Side-chain preferences of a minibinder against a bacterial plasmid stabilization protein

A surface that mixes charged and oily groups asks a binder to cover nonpolar side chains without cutting polar ones off from water or a bonding partner. The site on this bacterial plasmid stabilization protein was of that kind, with arginines and histidines lying among leucines, prolines and aromatic rings. All structures and mutational effects described here came from computation, not from experiment.

Target sequence: MGLAELELHPEAVAEAKATREWYAERSPRAAARFVIELDGALGRIREFPDLWPSYLHGTRRCLLHHFPYQIVYRQLDDVIQVVAVAHCRRRPGYWRHR

Starting binder, with three helices and 74 residues: MTPEEYFAKIDSILAQVESNLKKLAKTGSKEEKKRLMKKIRDLFNEQYDLMMQFKDQYGGKVDEFAFKYDEENE

A model of the two together, with the target as the first chain:
Amino acid sequence: MGLAELELHPEAVAEAKATREWYAERSPRAAARFVIELDGALGRIREFPDLWPSYLHGTRRCLLHHFPYQIVYRQLDDVIQVVAVAHCRRRPGYWRHR
Amino acid sequence: MTPEEYFAKIDSILAQVESNLKKLAKTGSKEEKKRLMKKIRDLFNEQYDLMMQFKDQYGGKVDEFAFKYDEENE
């Protein structure tokens, strides 16, 4: 009945941090907005884990609206695992071993 | 397509998603919930297709549009 637990794979955390820092070096405003959009998307995934389209290797993906990044996640029993925060130009499935 | 056209289409998709989420919150019917969820997923698939087209057209410059879209509206 409660909300599923959401975990980020350590490499997905690293991707999110690197992305935020990349934007922060260029536009602190864009970095702040990236964090806001990312947090909002993670919250929606937690509330509606079946909302987003199916993707590769048993995952789903949620595209950010104003940043060329996608959240790739899968459900494992009662846990939602975010496996990647992936730039749209990265090769599809590079995260599949995670 | 131009960046203006791209973002207008994205905004239109998001407006439709928001409209359908409001309907989803109000319905008690299992079948209507299922229909609305599918419609929202189809809208997200449309968003993906637009992003891929935009990415193919602009290549490595897609990151620049994140700065451009937001920088003049603060």

The first mutant carried Phe67Ile in the binder's third helix, where the phenylalanine lay against target residues Trp22, Tyr23, Arg26, Ser27 and Ala30. The result was a large predicted gain, and this mutant became the running best. Isoleucine kept Tyr23, Arg26 and Ala30, while binder Asp63 reached target Tyr23 and binder Asn45 formed a hydrogen bond to target Arg61. The smaller hydrophobic side chain may have let the binder settle more comfortably.

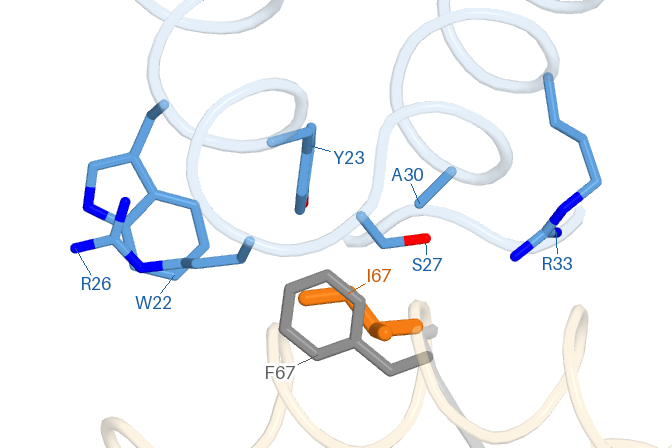
Phe67Ile beside target Trp22, Tyr23, Arg26 and Ala30, with the old side chain gray, the new one orange and target residues blue. Only one of the repeated predictions is pictured each time, with dashes for its possible hydrogen bonds; a bond that most other predictions lack is treated as absent in the text.

In the first helix, Leu14Ile altered a residue resting on target His65. It was predicted to be harmless but offered no advantage, and was not kept. Isoleucine met the same histidine, suggesting that the position of the branch mattered little.

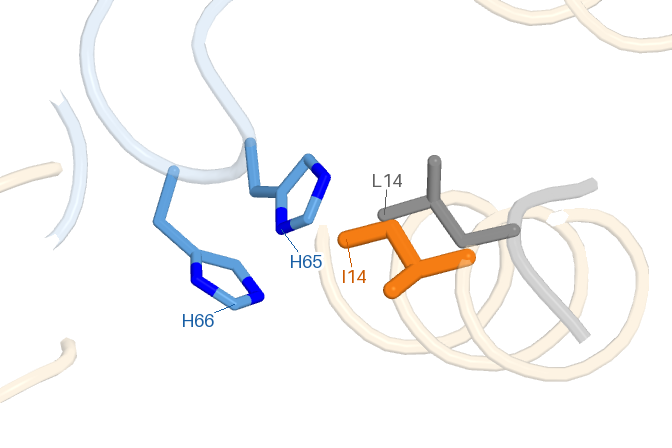
Leu14Ile with target His65 and His66.

Phe7Val, in the same helix, removed a ring that leaned on target His66. A large predicted loss followed, and phenylalanine stayed. The mutant could not be placed reliably on the target, so its contacts were unknown; valine may have been too short to cover the histidine or support the binder's fold.

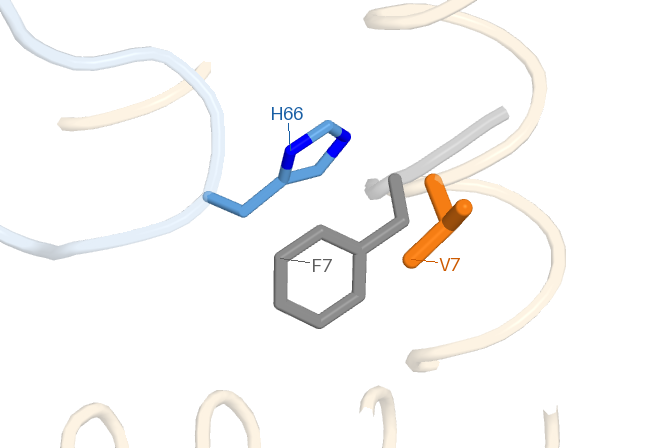
Phe7Val with target His66.

Gly59Tyr put a ring on a loop residue that only grazed target Arg89. This was predicted to be very harmful and was rejected. Tyrosine lay against Arg89 and hydrogen-bonded to it, and new contacts appeared at target His65 and Phe48, but binder Asn45 lost its bond to target Arg61. The contacts hardly explained so large a loss; perhaps the loop needed glycine's backbone freedom.

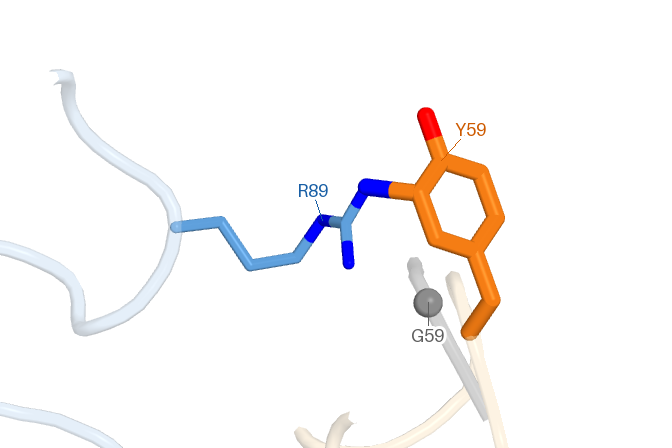
Gly59Tyr with target Arg89.

Tyr48Trp enlarged a second-helix residue that covered Arg61 and Leu63 on a target strand. The prediction was essentially unchanged, and tyrosine was retained. Tryptophan additionally reached target Tyr55 and Gln70, so wider coverage alone was apparently not enough.

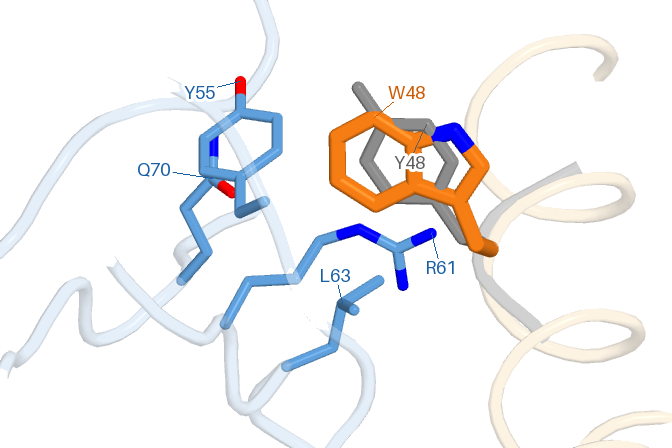
Tyr48Trp among target Tyr55, Arg61, Leu63 and Gln70.

Earlier in that helix, Ile40Phe replaced a side chain touching target Leu51. It gave neither a predicted gain nor a loss and was set aside. The ring added target Trp52, but binder Arg41 lost its hydrogen bond to the backbone of target Asp50, and binder Phe44 left Leu51. These and other shifts may have cancelled out.

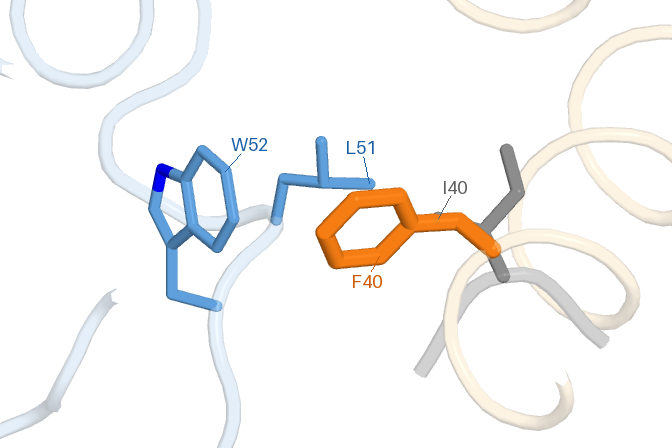
Ile40Phe beside target Leu51 and Trp52.

Ala66Asp introduced a charge in the third helix, where a methyl group had sat against target Phe67. The mutation was predicted to be severely harmful and was discarded. No dependable model of the complex emerged. A plausible cause was the cost of stripping water from a carboxylate in a tight, largely aromatic space.

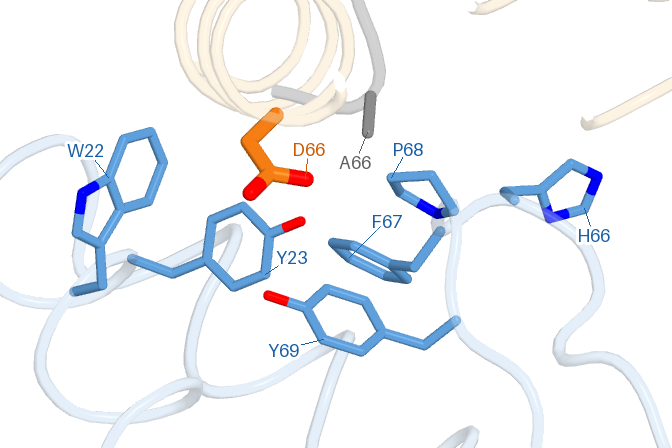
Ala66Asp, overlaid on the running best, among target Trp22, Tyr23, Phe67 and Pro68.

One turn along, Asp70Ile exchanged an aspartate that formed a salt bridge with target Arg33. It was predicted to be helpful and joined Phe67Ile in the running best. Isoleucine touched target Arg29, Arg33 and Phe67, and binder Glu71 gained a hydrogen bond to target Ser27. Covering the ring and the arginines' hydrocarbon stems was probably worth more than an ion pair competing with water.

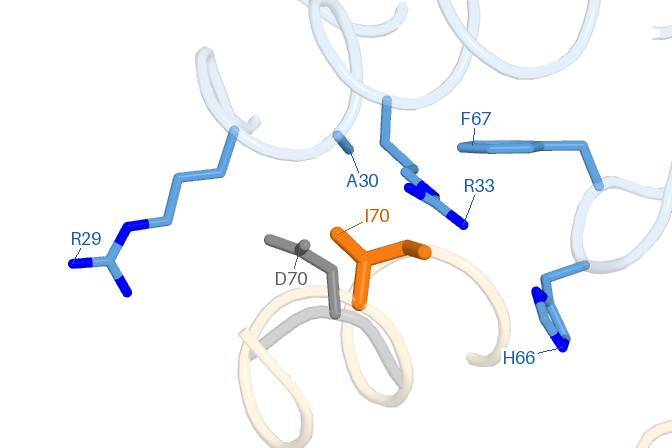
Asp70Ile with target Arg29, Arg33 and Phe67.

Ile67Asp placed an acid where the binder's isoleucine now contacted target Tyr23 and Arg26. The predicted loss was large, so isoleucine remained. Aspartate held only Tyr23 and made no salt bridge with Arg26, while binder Asp63 and Asn45 lost their hydrogen bonds to target Tyr23 and Arg61, respectively. Taken with the original phenylalanine, this suggested a preference for a medium-sized nonpolar residue.

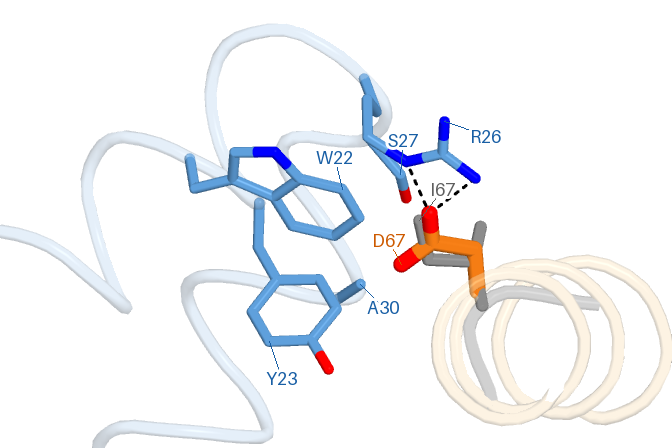
Ile67Asp near target Tyr23, Arg26 and Ala30.

In the binder's loop, Gly60Asp changed a residue at the very edge of contact with target Arg89. It was predicted to be neutral and was not adopted. Aspartate likewise only brushed the arginine, presumably leaving its charge in water.

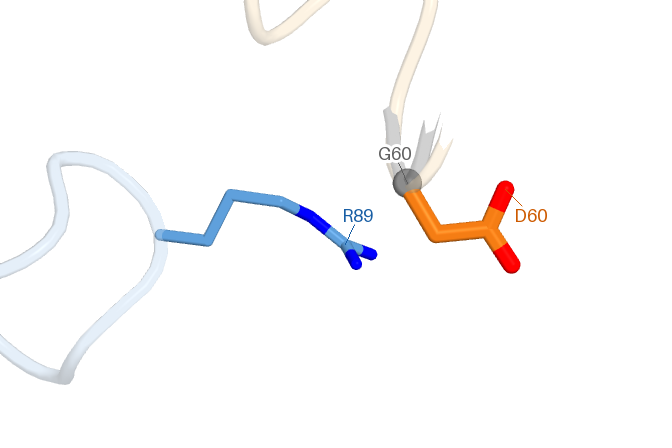
Gly60Asp with target Arg89.

Leu14Val shortened the first-helix side chain lying on target His65. This was predicted to be harmless, and the running best stood. Valine still reached the histidine, as leucine and isoleucine had. Elsewhere, added contacts with target Trp52 and Cys62 may have offset losses that included the bond from binder Asn45 to target Arg61.

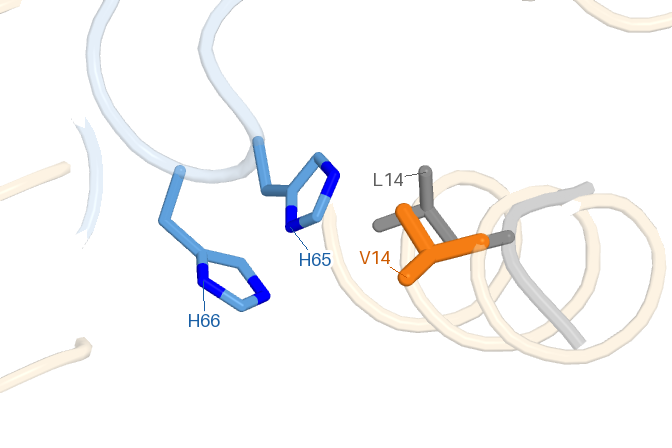
Leu14Val beside target His65 and His66.

Lys55Ile removed a second-helix charge next to target Cys88 and Arg89. With no appreciable predicted change, lysine was kept. Isoleucine touched both partners, although binder Met52 slipped off Cys88; the charge itself seemed dispensable.

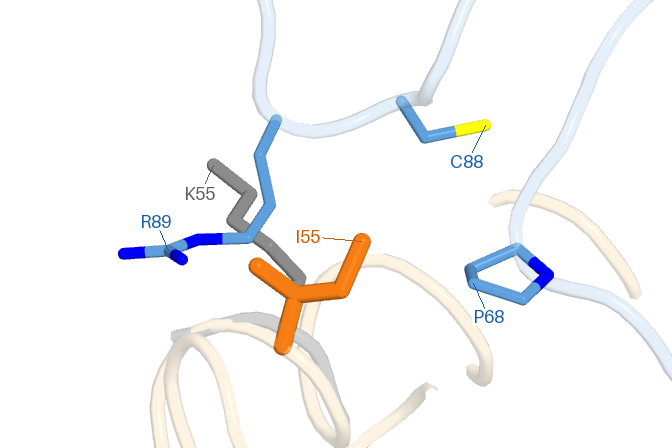
Lys55Ile with target Pro68, Cys88 and Arg89.

Tyr69Leu took away the third-helix ring that bordered target His66. The mutation was predicted to be harmless and was not carried forward. Leucine preserved the contact, and binder Ile70 picked up target Ala30, implying that an aliphatic group could serve here too.

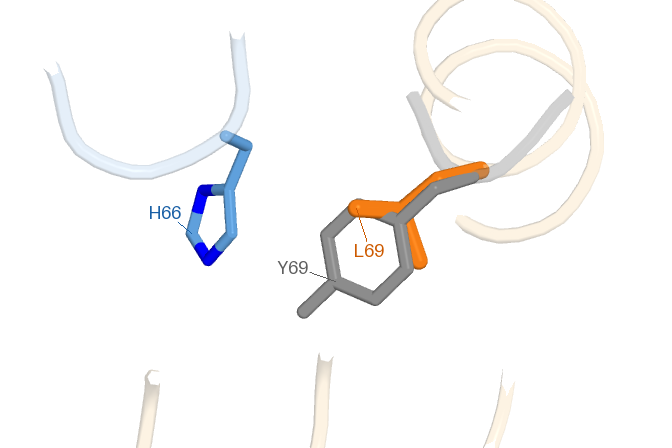
Tyr69Leu with target His66.

Val62Ile added a carbon to a third-helix residue seated on target Pro68. The prediction stayed about level, and valine remained. Isoleucine extended to target His87 and Arg89, but binder Ala66 parted from target Phe67, possibly an even trade.

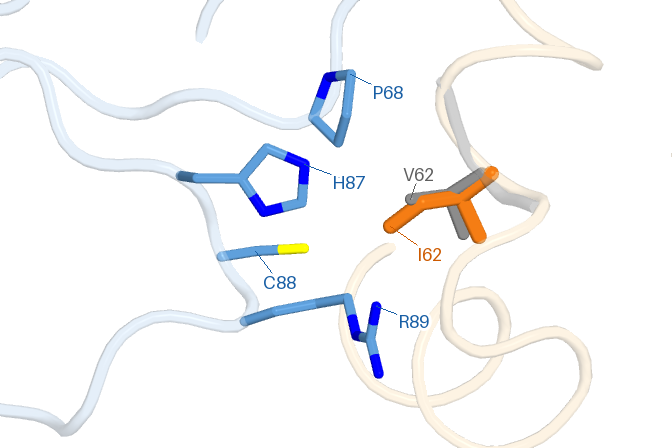
Val62Ile among target Pro68, His87 and Arg89.

Gln47Ile replaced a second-helix glutamine that touched target Leu63 and hydrogen-bonded to the backbone of target Leu64. It was predicted to be harmful and was dropped. Isoleucine retained Leu63 but could not make that bond, and binder Tyr48 replaced Asn45 as hydrogen-bond partner to target Arg61. Leaving a backbone group unpaired was the likely cost.

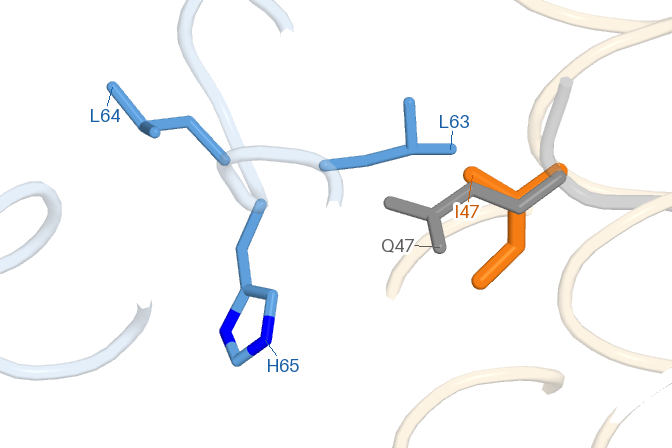
Gln47Ile beside target Leu63, Leu64 and His65.

Tyr48Trp then recurred, now in a binder carrying Ile70, with the tyrosine still on target Arg61 and Leu63. Again it was predicted to be neutral and was left out. Tryptophan once more added target Tyr55 and Gln70, and the contacts did not reveal why this brought no benefit.

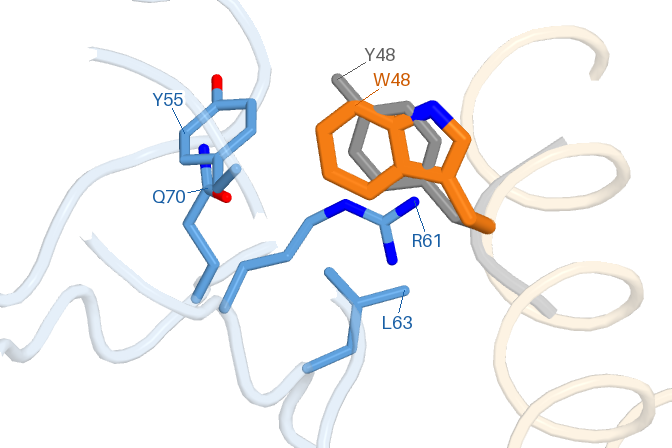
Tyr48Trp with target Tyr55, Arg61, Leu63 and Gln70.

At the binder's C terminus, Glu74Gln neutralized a side chain that skimmed target Arg29 and Arg33. No predicted gain or loss resulted, and glutamate stayed. Glutamine lay against Arg29 and hydrogen-bonded to it through its own backbone, but a probably mobile chain end may have contributed little.

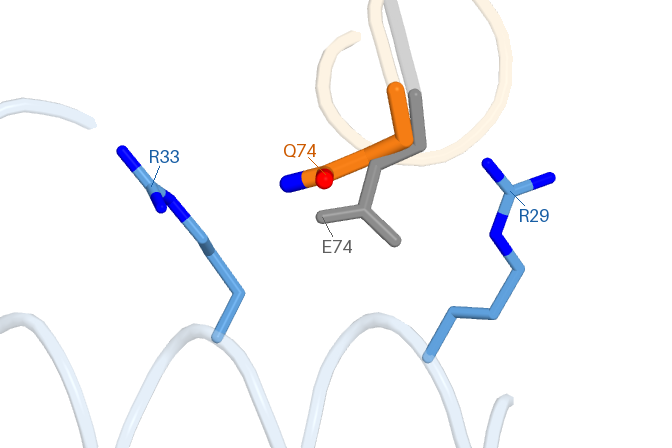
Glu74Gln near target Arg29 and Arg33.

Glu71Leu substituted the third-helix glutamate that hydrogen-bonded to target Ser27. It was predicted to be harmless, without displacing the running best. Leucine gave up the bond and rested on target Arg29, apparently an interaction of similar worth.

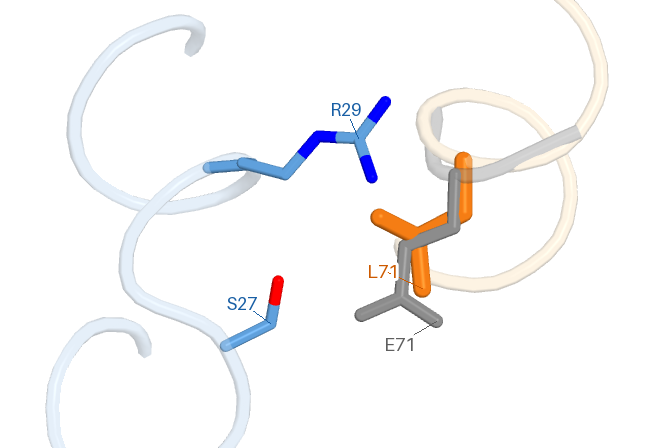
Glu71Leu with target Ser27 and Arg29.

The best design overall was Phe67Ile/Asp70Ile, a large predicted gain over the start, and its interface was modelled with confidence.

Final sequence: MTPEEYFAKIDSILAQVESNLKKLAKTGSKEEKKRLMKKIRDLFNEQYDLMMQFKDQYGGKVDEFAIKYIEENE

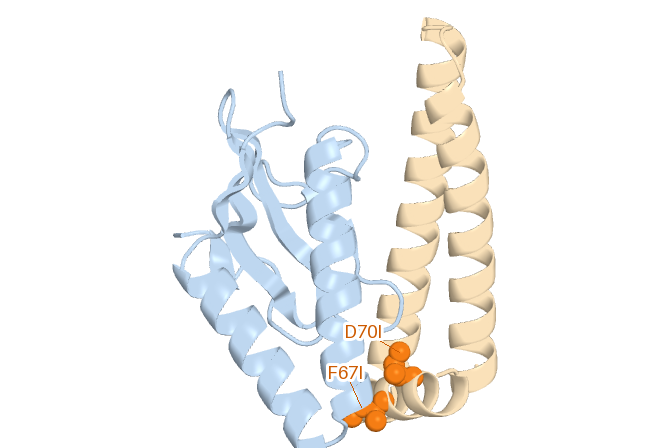
The final complex, with the target pale blue, the binder pale orange and the Phe67Ile/Asp70Ile side chains as orange spheres.

Against this target, the predictions favored medium-sized hydrophobic side chains at binder positions 67 and 70, the first facing target Tyr23 and Arg26 and the second facing target Arg29, Arg33 and Phe67. They also favored keeping the binder's Phe7 ring on target His66, its small Ala66 against target Phe67, its Gln47 amide at the backbone of target Leu64, and Gly59 in its loop, although each was compared with only one alternative. In the model, binder Phe44 and Met51 supplied further nonpolar contact, and binder Arg41, Asn45 and Asp63 supplied hydrogen bonds, but none of these was mutated.

Binder positions 14, 40, 48, 55, 60, 62, 69, 71 and 74 tolerated the substitutions tried, and extra bulk there brought no predicted gain. The choices to avoid, according to the predictions, were aspartate at binder positions 66, 67 and 70, despite the target's nearby arginines, a bulky ring at 59 or 67, a short side chain at 7, and a nonpolar replacement for the hydrogen-bonding amide at 47.